# Mutational analysis of a nanobody against a bacterial VapC toxin

The target was a VapC family toxin from a bacterial type II toxin-antitoxin system: MRLLLDTNVLLWTLAGSPRIDSVRELILSEESEIFVSTASWWEIAIKASIGKLDADVKTLRIAANDSGFFDLPVLGVHTETLSNLPLLHRDPFDRLIVAQAITEPMRLLTSDAALGAYSALVHRI

The starting nanobody (VHH) was: QLQLVESGGGLVQAGGSMRLSCAASRNVFLIYMGWHRQAPGKQRELVAKILAFRTDYADSVKGRFTISRDNTKNTVYLQMNSLKVEDTAVYYCAAQTMSSSSLYWGQGTQVTVSS

Here is the predicted structure of the unmutated complex.
């Protein structure tokens, strides 16, 4: 199963947070492939540069790679899907990540209840 | 500055068990927590680590030692069973935050296994 993590779920997974306990076995399964969007790395870099997150993108990317997570680059086809999404949500990073999940397809793990309206691929944790 | 406080070391007979604890002084997210040890005259070596949810162990302790963490307390544990004289060392806790590639180290706790 191909799983896409949104930005918060990514950070909680790397930190071993109890907030992802409901999906811990799914994430750790040998049958699961875990993907991280470049949009999430971009969001983290922005938040760190403006002081809203105490994190270093290089440190976190190394940890994700060492954990066996795959990078999912943003491609033009993802933006085509994005352009067709209804305006239910205004966070541009979340909208792009949902569009990637629909396009690939992948199951998106998120804590954000609002994203569930976009697709049956959204798994709220 | 993150501080790590180890506890639980001491003297134990071979074949016995011991549990080490390491608590972080601040409520911060830790992406890595681990135990290292240094025996007299030897280099410090990794014993066990947690990265994300994945654990890894030195070959010499597999099946005998178990690492675990409690993120609600920012604490990592090392359960050491079937202890051998060769396990005698100073045990150091190590951790890494999301904001630095550098490891923070505890002061160390002595574990002595007598035959």
């Amino acid at each position: 199963m191909r799983l896409l993590l949104d930005t918060n779920v990514l950070l909680w997974t790397l930190a071993g947070s109890p907030r992802i306990d409901s999906v811990r076995e799914l994430i750790l399964s040998e049958e699961s492939e875990i993907f991280v969007s470049t949009a999430s790395w971009w969001e983290i870099a922005i938040k760190a540069s403006i002081g809203k997150l105490d994190a270093d993108v290089k440190t976190l990317r190394i940890a994700a790679n060492d954990s066996g997570f795959f990078d999912l680059p943003v491609l033009g086809v993802h933006t085509e899907t994005l352009s067709n999404l209804p305006l239910l949500h205004r966070d541009p990073f979340d909208r792009l990540i949902v569009a990637q999940a629909i396009t690939e397809p992948m199951r998106l793990l998120t804590s954000d209840a609002a994203l569930g309206a976009y697709s049956a691929l959204v798994h709220r944790i | 500055q993150l501080q790590l406080v180890e506890s639980g070391g001491g003297l134990v007979q071979a074949g016995g068990s011991m549990r080490l604890s390491c608590a972080a002084s601040r409520n911060v997210f830790l992406i890595y927590m681990g135990w290292h040890r240094q025996a007299p005259g030897k280099q410090r070596e990794l014993v066990a680590k947690i990265l994300a949810f994945r654990t890894d162990y030195a070959d010499s302790v597999k099946g005998r030692f178990t690492i675990s963490r409690d993120n609600t307390k920012n604490t990592v544990y090392l359960q050491m069973n079937s202890l051998k004289v060769e396990d005698t060392a100073v045990y150091y806790c190590a951790a890494q935050t999301m904001s630095s590639s550098s490891l923070y180290w505890g002061q160390g706790t002595q574990v002595t296994v007598s035959s």

The site was a hydrophobic surface around target helix residues Leu11, Leu14, Ala15, Leu28 and Leu60, bordered by Asp54, Ala55 and Asp56. The binder engaged it chiefly through Phe53 in CDR2 and Met98 in CDR3, while framework residues Arg69 and Asn71 hydrogen-bonded to the target backbone. Numbering is sequential along each chain and follows no antibody scheme.

All structures and outcomes were computational predictions, and none was measured in a laboratory. Each mutant was compared with the parent sequence, meaning the best design up to that point.

## 1. F29Y and S99N

Binder Phe29 in CDR1 rested on target Ala15, and Ser99 in CDR3 lay against target Asp54 and Ala55. With F29Y and S99N, predicted binding held about steady, and the parent sequence was retained. Both new residues kept these contacts, and Asn99 added a hydrogen bond to target Asp54, perhaps worth little in competition with water.

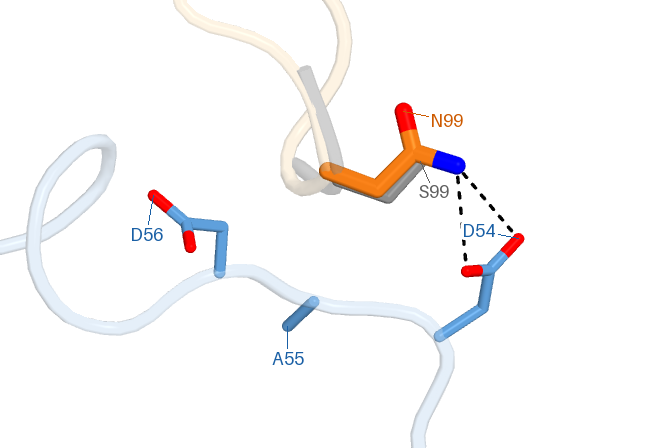
S99N near target Asp54, Ala55 and Asp56, with the old side chain gray, the new one orange and target residues blue. Dashes in these pictures mark polar contacts in a single prediction; the description keeps to bonds found in a majority of the models.

## 2. R54Y and S99I

Binder Arg54 in CDR2 hydrogen-bonded to the backbone of target Ser67, while Ser99 adjoined target Asp54 and Ala55. R54Y and S99I rendered the binder far less potent in the prediction and were discarded. No reliable binding arrangement emerged. Loss of the arginine hydrogen bond and a nonpolar group beside an aspartate were both possible causes.

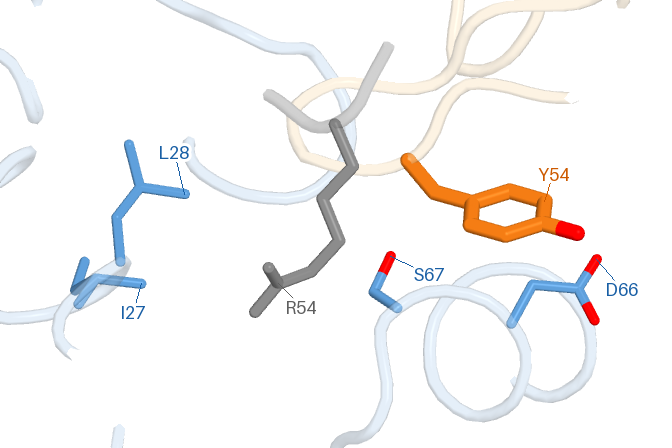
R54Y near target Ile27, Leu28, Asp66 and Ser67.

## 3. F29D and L30F

In the binder's CDR1, Phe29 contacted target Ala15, and Leu30 grazed target Leu14 and Ala15. When F29D and L30F were introduced, the modelled complex was tighter, and both were carried forward. Their own contacts were unchanged, but binder Met98 now reached target Ala15. This suggested an indirect adjustment of the loops, attributable to neither mutation alone.

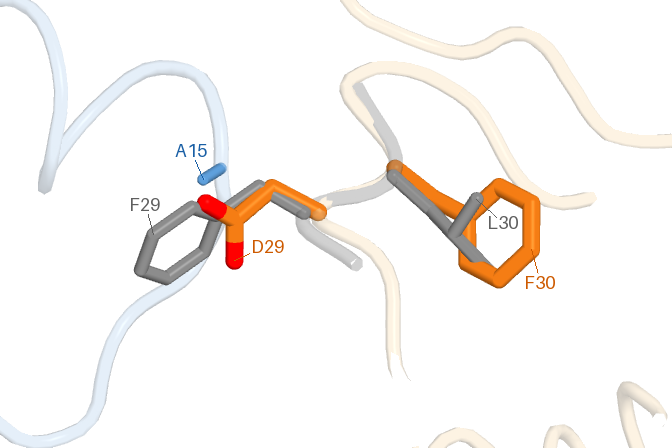
F29D and L30F beside target Ala15.

## 4. D29T and F30Y

Binder Asp29 sat on target Ala15, with Phe30 at the fringe of target Leu14 and Ala15. The expectation from modelling was that D29T and F30Y greatly weakened binding, and neither was kept. The mutant could not be placed with confidence, so contacts offered no explanation.

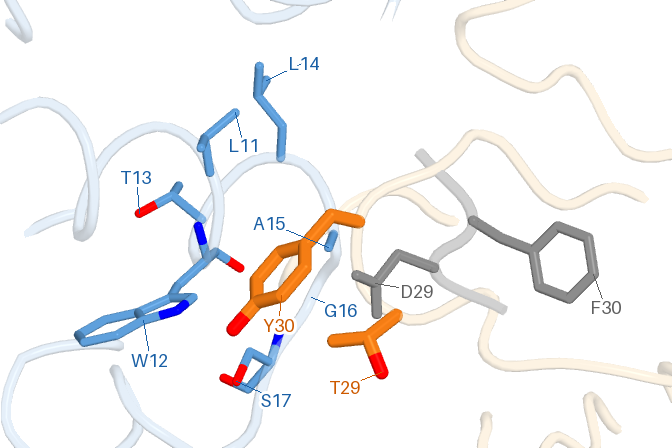
D29T and F30Y laid onto the parent sequence's pose, near target Leu11 through Ser17.

## 5. R54H and T97V

Binder Arg54 bonded to the backbone of target Ser67, and Thr97 in CDR3 brushed target Thr59. In essence, R54H and T97V pushed predicted binding sharply downward, and the parent sequence stood. The bound orientation was uncertain. Histidine, shorter and mostly uncharged, may have been a poor substitute for arginine, although Val97 could also have contributed.

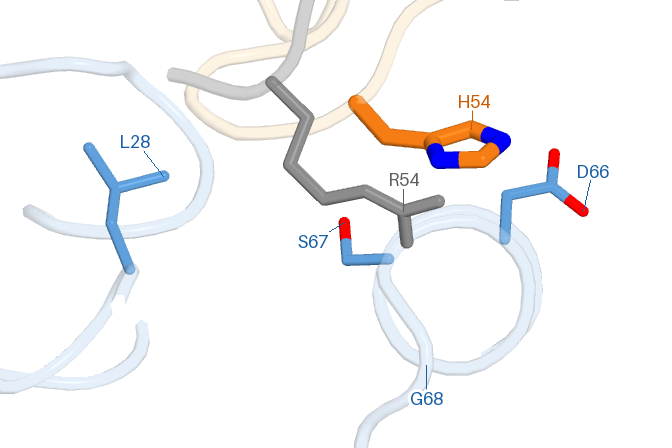
R54H near target Leu28, Asp66, Ser67 and Gly68.

## 6. I31P and F53I

Binder Ile31 in CDR1 touched target Leu14, and Phe53 lay among target Thr13, Gly16, Ile20, Arg24 and Leu28. Swapped into the parent sequence, I31P and F53I boosted predicted binding and were adopted.

Ile53 exchanged target Gly16 for Ile27, while Pro31 only skimmed target Leu14 and Ala63. Binder Arg54 gained target Leu28, Met98 traded target Leu11 for Leu14, and Arg69 lost its hydrogen bond to target Ala15. The branched isoleucine may have fitted this largely aliphatic patch better, and proline may have stiffened CDR1, but their effects were not separated.

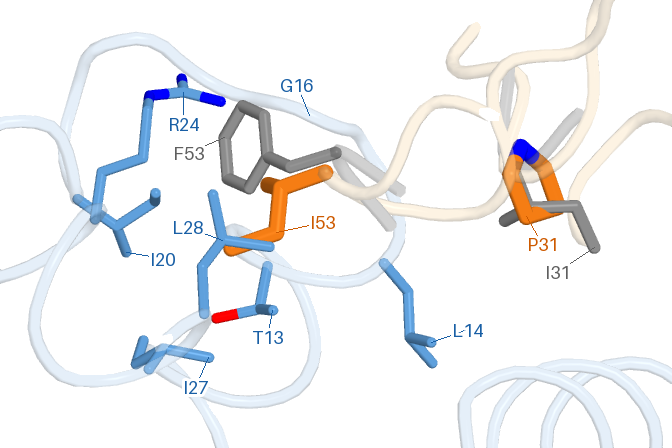
F53I and I31P with target Thr13, Leu14, Ile20, Arg24, Ile27 and Leu28.

## 7. A52F and I53L

In CDR2, binder Ala52 lay against target Leu14, and Ile53 occupied the patch around target Ile20, Ile27 and Leu28. With A52F and I53L, computed binding weakened greatly, and both were rejected. No dependable complex was obtained. A phenyl ring may have been too large for the alanine's space, though leucine's different branching could also have mattered.

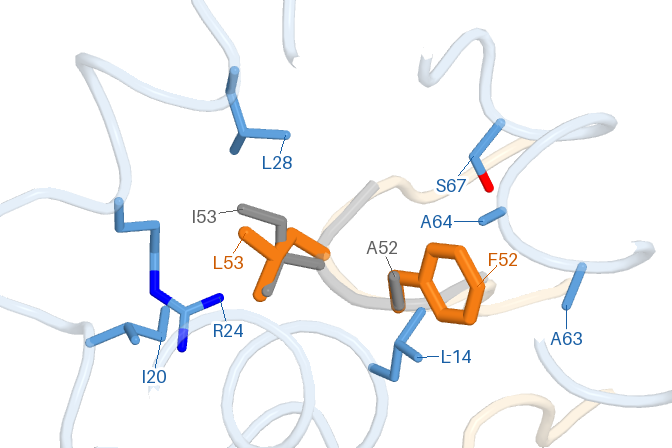
A52F and I53L among target Leu14, Ile20, Arg24, Leu28, Ala63 and Ser67.

## 8. M98F

Binder Met98 contacted target Leu14, Ala15, Ala55 and Leu60 and shared a backbone-to-backbone hydrogen bond with target Asp56. M98F rendered the binder more potent in the model and entered the parent sequence. Phe98 preserved these interactions and added target Leu11, while binder Arg69 regained its bond to the backbone of target Ala15. The larger, more rigid side chain probably filled this hydrophobic pocket more completely.

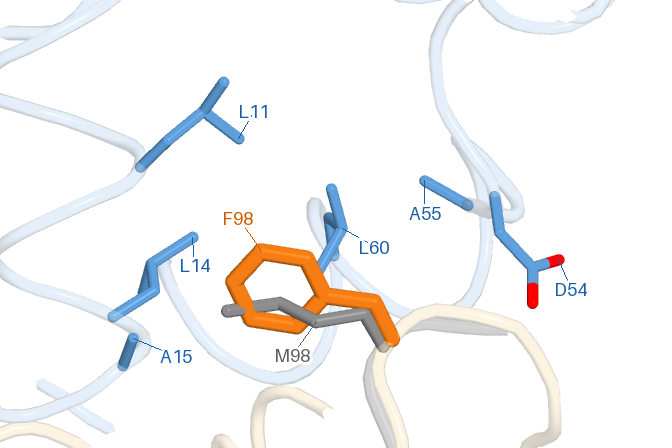
M98F among target Leu11, Leu14, Ala15, Asp54, Ala55 and Leu60.

## 9. L51F and F98G

Binder Leu51 in CDR2 leaned on target Asp66, and Phe98 filled the pocket lined by target Leu11, Leu14 and Leu60. When L51F and F98G were introduced, the predicted complex was far weaker, and the mutant was dropped. Its geometry remained unresolved. Glycine would have emptied the pocket and loosened CDR3, a likely cause, though Phe51 may have shared responsibility.

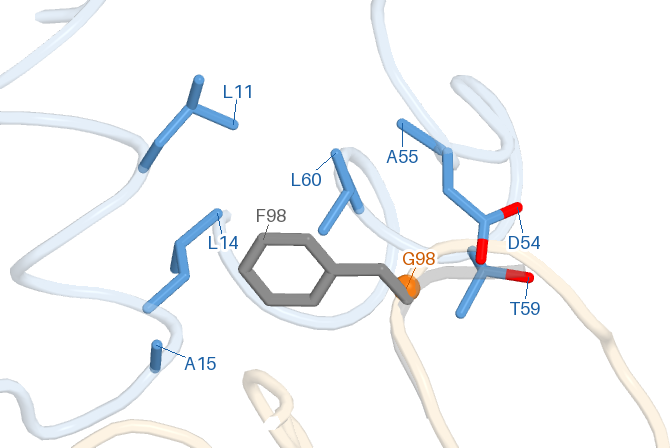
F98G with target Leu11, Leu14, Ala15, Ala55 and Leu60.

## 10. L51W and S99F

Binder Leu51 contacted target Asp66, and Ser99 met target Asp54 and Ala55. L51W and S99F were expected, on the computed evidence, to weaken binding severely and were not retained. No trustworthy placement was found. Either aromatic ring could have crowded the acidic margins of the site.

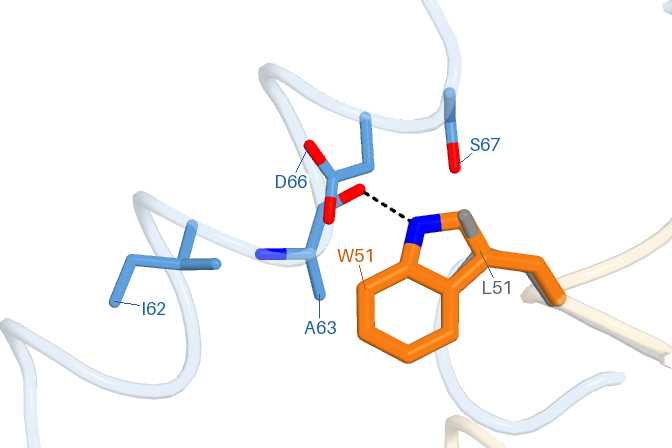
L51W near target Ile62, Ala63, Asp66 and Ser67.

## 11. Q96I and S102T

Neither Gln96 nor Ser102, in the binder's CDR3, touched the target consistently. Overall, Q96I and S102T pushed predicted binding upward, and both were carried forward. Ile96 made marginal contact with target Thr59, Thr102 still had no stable partner, and binder Pro31 settled against target Ala63. These small changes did not clearly explain the gain, although the β-branched residues may have steadied the loop.

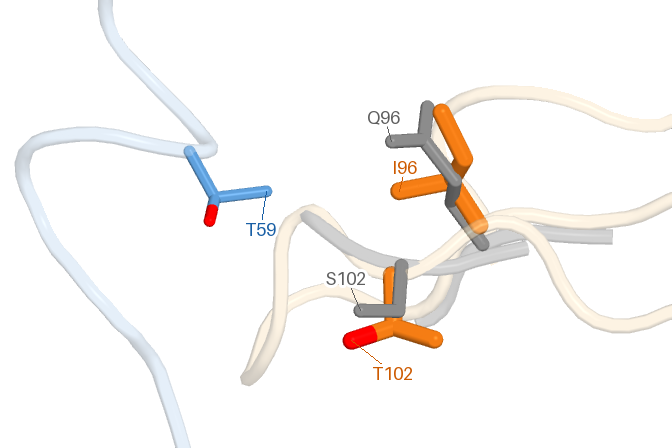
Q96I and S102T with target Thr59.

## 12. L51I and F98I

Binder Leu51 now touched target Ala63 and Asp66, while Phe98 spanned target Leu11, Leu14, Ala15, Ala55 and Leu60. Placed in the parent sequence, L51I and F98I greatly impaired modelled binding and were discarded.

Ile98 kept only target Leu60 and the backbone bond to target Asp56, and Ile51 lost target Ala63. Binder Pro31, Arg54 and Arg69 also lost their respective interactions with target Ala63, Leu28 and Ala15. Isoleucine apparently lacked the reach to fill the pocket, suggesting that hydrophobicity alone was insufficient at position 98.

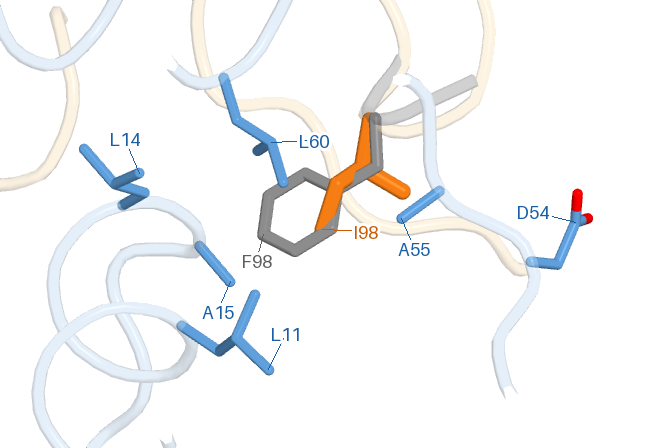
F98I among target Leu11, Leu14, Ala15, Ala55 and Leu60.

## 13. F30I

Binder Phe30 made only glancing contact with target Leu14 and Ala15. With F30I, predicted binding weakened, so phenylalanine stayed. Ile30 touched the same residues just as lightly, but binder Pro31 lost its packing against target Ala63. The ring may therefore have helped to shape CDR1.

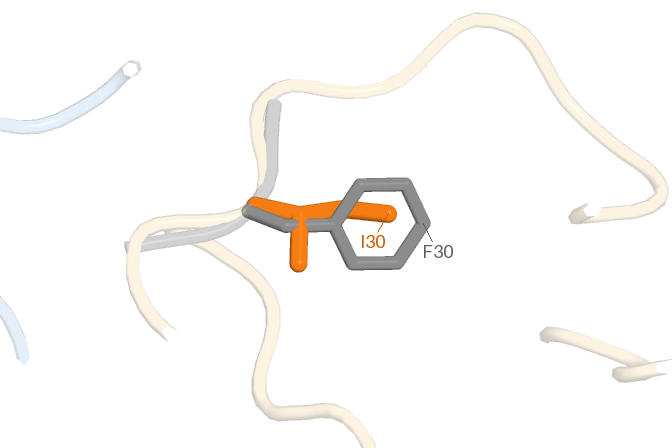
F30I, with no target residue close enough to be drawn.

## 14. F30T and R54M

Binder Phe30 bordered target Leu14 and Ala15, and Arg54 rested on target Leu28. F30T and R54M rendered the binder less potent in the prediction and were set aside. Thr30 remained peripheral, while Met54 contacted target Leu28 and Ser67. These contacts did not account for the decline, but removing the Phe30 ring could have sufficed, as with F30I.

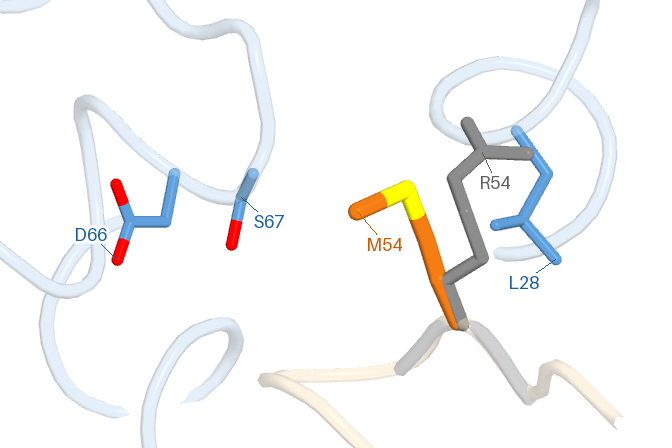
R54M near target Leu28, Asp66 and Ser67.

## 15. A52I and F98H

Binder Ala52 and Phe98 both contacted target Leu14, the latter from within the hydrophobic pocket. When A52I and F98H were introduced, the computed complex was far weaker, and the parent sequence was kept. No binding mode could be assigned reliably. Added bulk at position 52 and a polar ring among the target's leucines were both plausible liabilities.

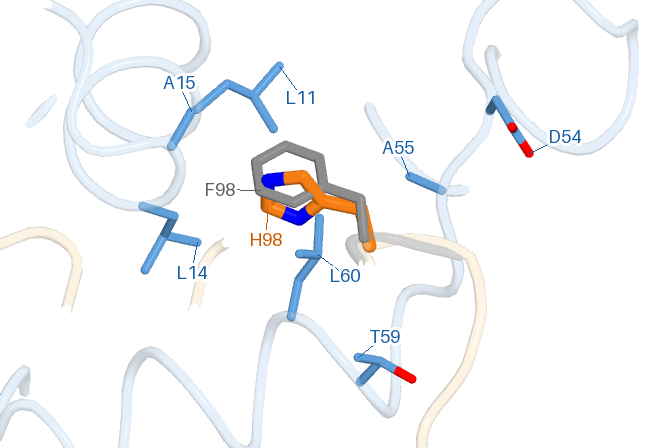
F98H laid onto the parent sequence's pose, among target Leu11, Leu14, Ala15, Ala55 and Leu60.

## 16. T97Y

Binder Thr97 lightly touched target Thr59. The model's estimate was that T97Y weakened binding, and it was not adopted. Tyr97 engaged target Thr59 no more closely. Binder Ser99 gained a hydrogen bond to target Asp54 and contact with target Ala55, but Phe98 lost target Leu11. The bulky neighbor may have shifted CDR3, sacrificing pocket packing for less valuable contacts at the rim.

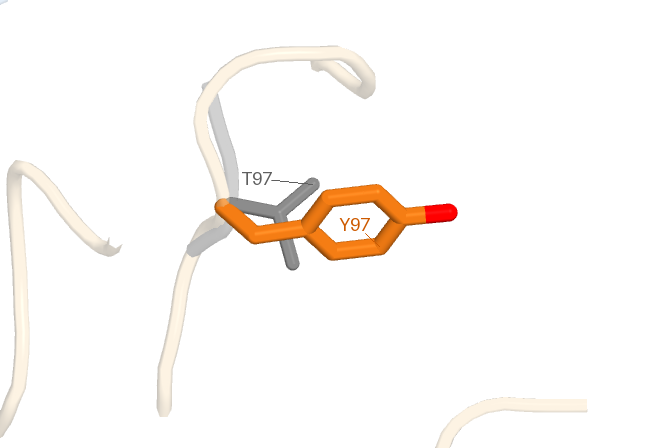
T97Y, with no target residue near enough to be shown.

## Final design and target preferences

The best design was mutant 11, which carried F29D, L30F, I31P, F53I, Q96I, M98F and S102T: QLQLVESGGGLVQAGGSMRLSCAASRNVDFPYMGWHRQAPGKQRELVAKILAIRTDYADSVKGRFTISRDNTKNTVYLQMNSLKVEDTAVYYCAAITFSSSTLYWGQGTQVTVSS

It was predicted to bind far better than the starting nanobody, and its interface was modelled with confidence.

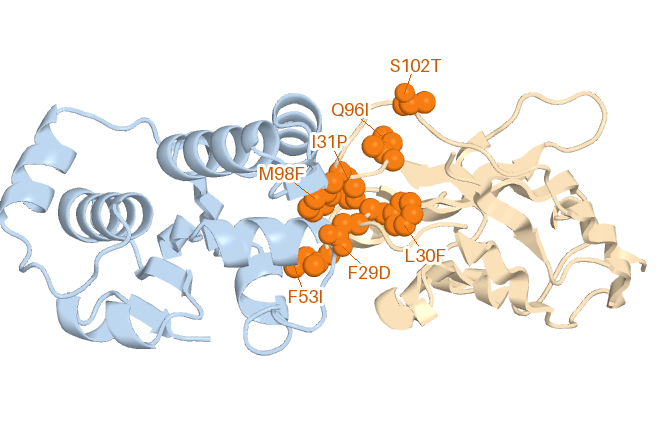
The whole final complex, with the target pale blue, the binder pale orange and side chains that differ from the start as orange spheres.

The predictions favored hydrophobic anchors at binder positions 98 and 53. Phenylalanine at 98, the only improvement isolated by a single mutation, filled the pocket of target Leu11, Leu14, Ala15, Ala55 and Leu60 while bonding through its backbone to target Asp56. A branched aliphatic isoleucine at 53, adopted together with Pro31, covered target Thr13, Ile20, Arg24, Ile27 and Leu28.

Around these anchors, the favored binder kept Leu51 against target Ala63 and Asp66, a small Ala52 against target Leu14, and a long Arg54 against target Leu28. Framework Arg69 and Asn71 bonded to the target backbone at Ala15 and Gly16, and the backbone of binder Ser101 bonded to target Thr59. Binder Asp29 with Phe30, and Ile96 with Thr102, were also favored, possibly for their effect on loop shape.

The predictions disfavored replacing binder Phe30 or placing tyrosine at 97. Glycine, isoleucine or histidine at 98, larger residues at 52, aromatic rings at 51 or 54, and bulky nonpolar residues at 99 all accompanied large predicted losses, although each was tested only alongside another mutation.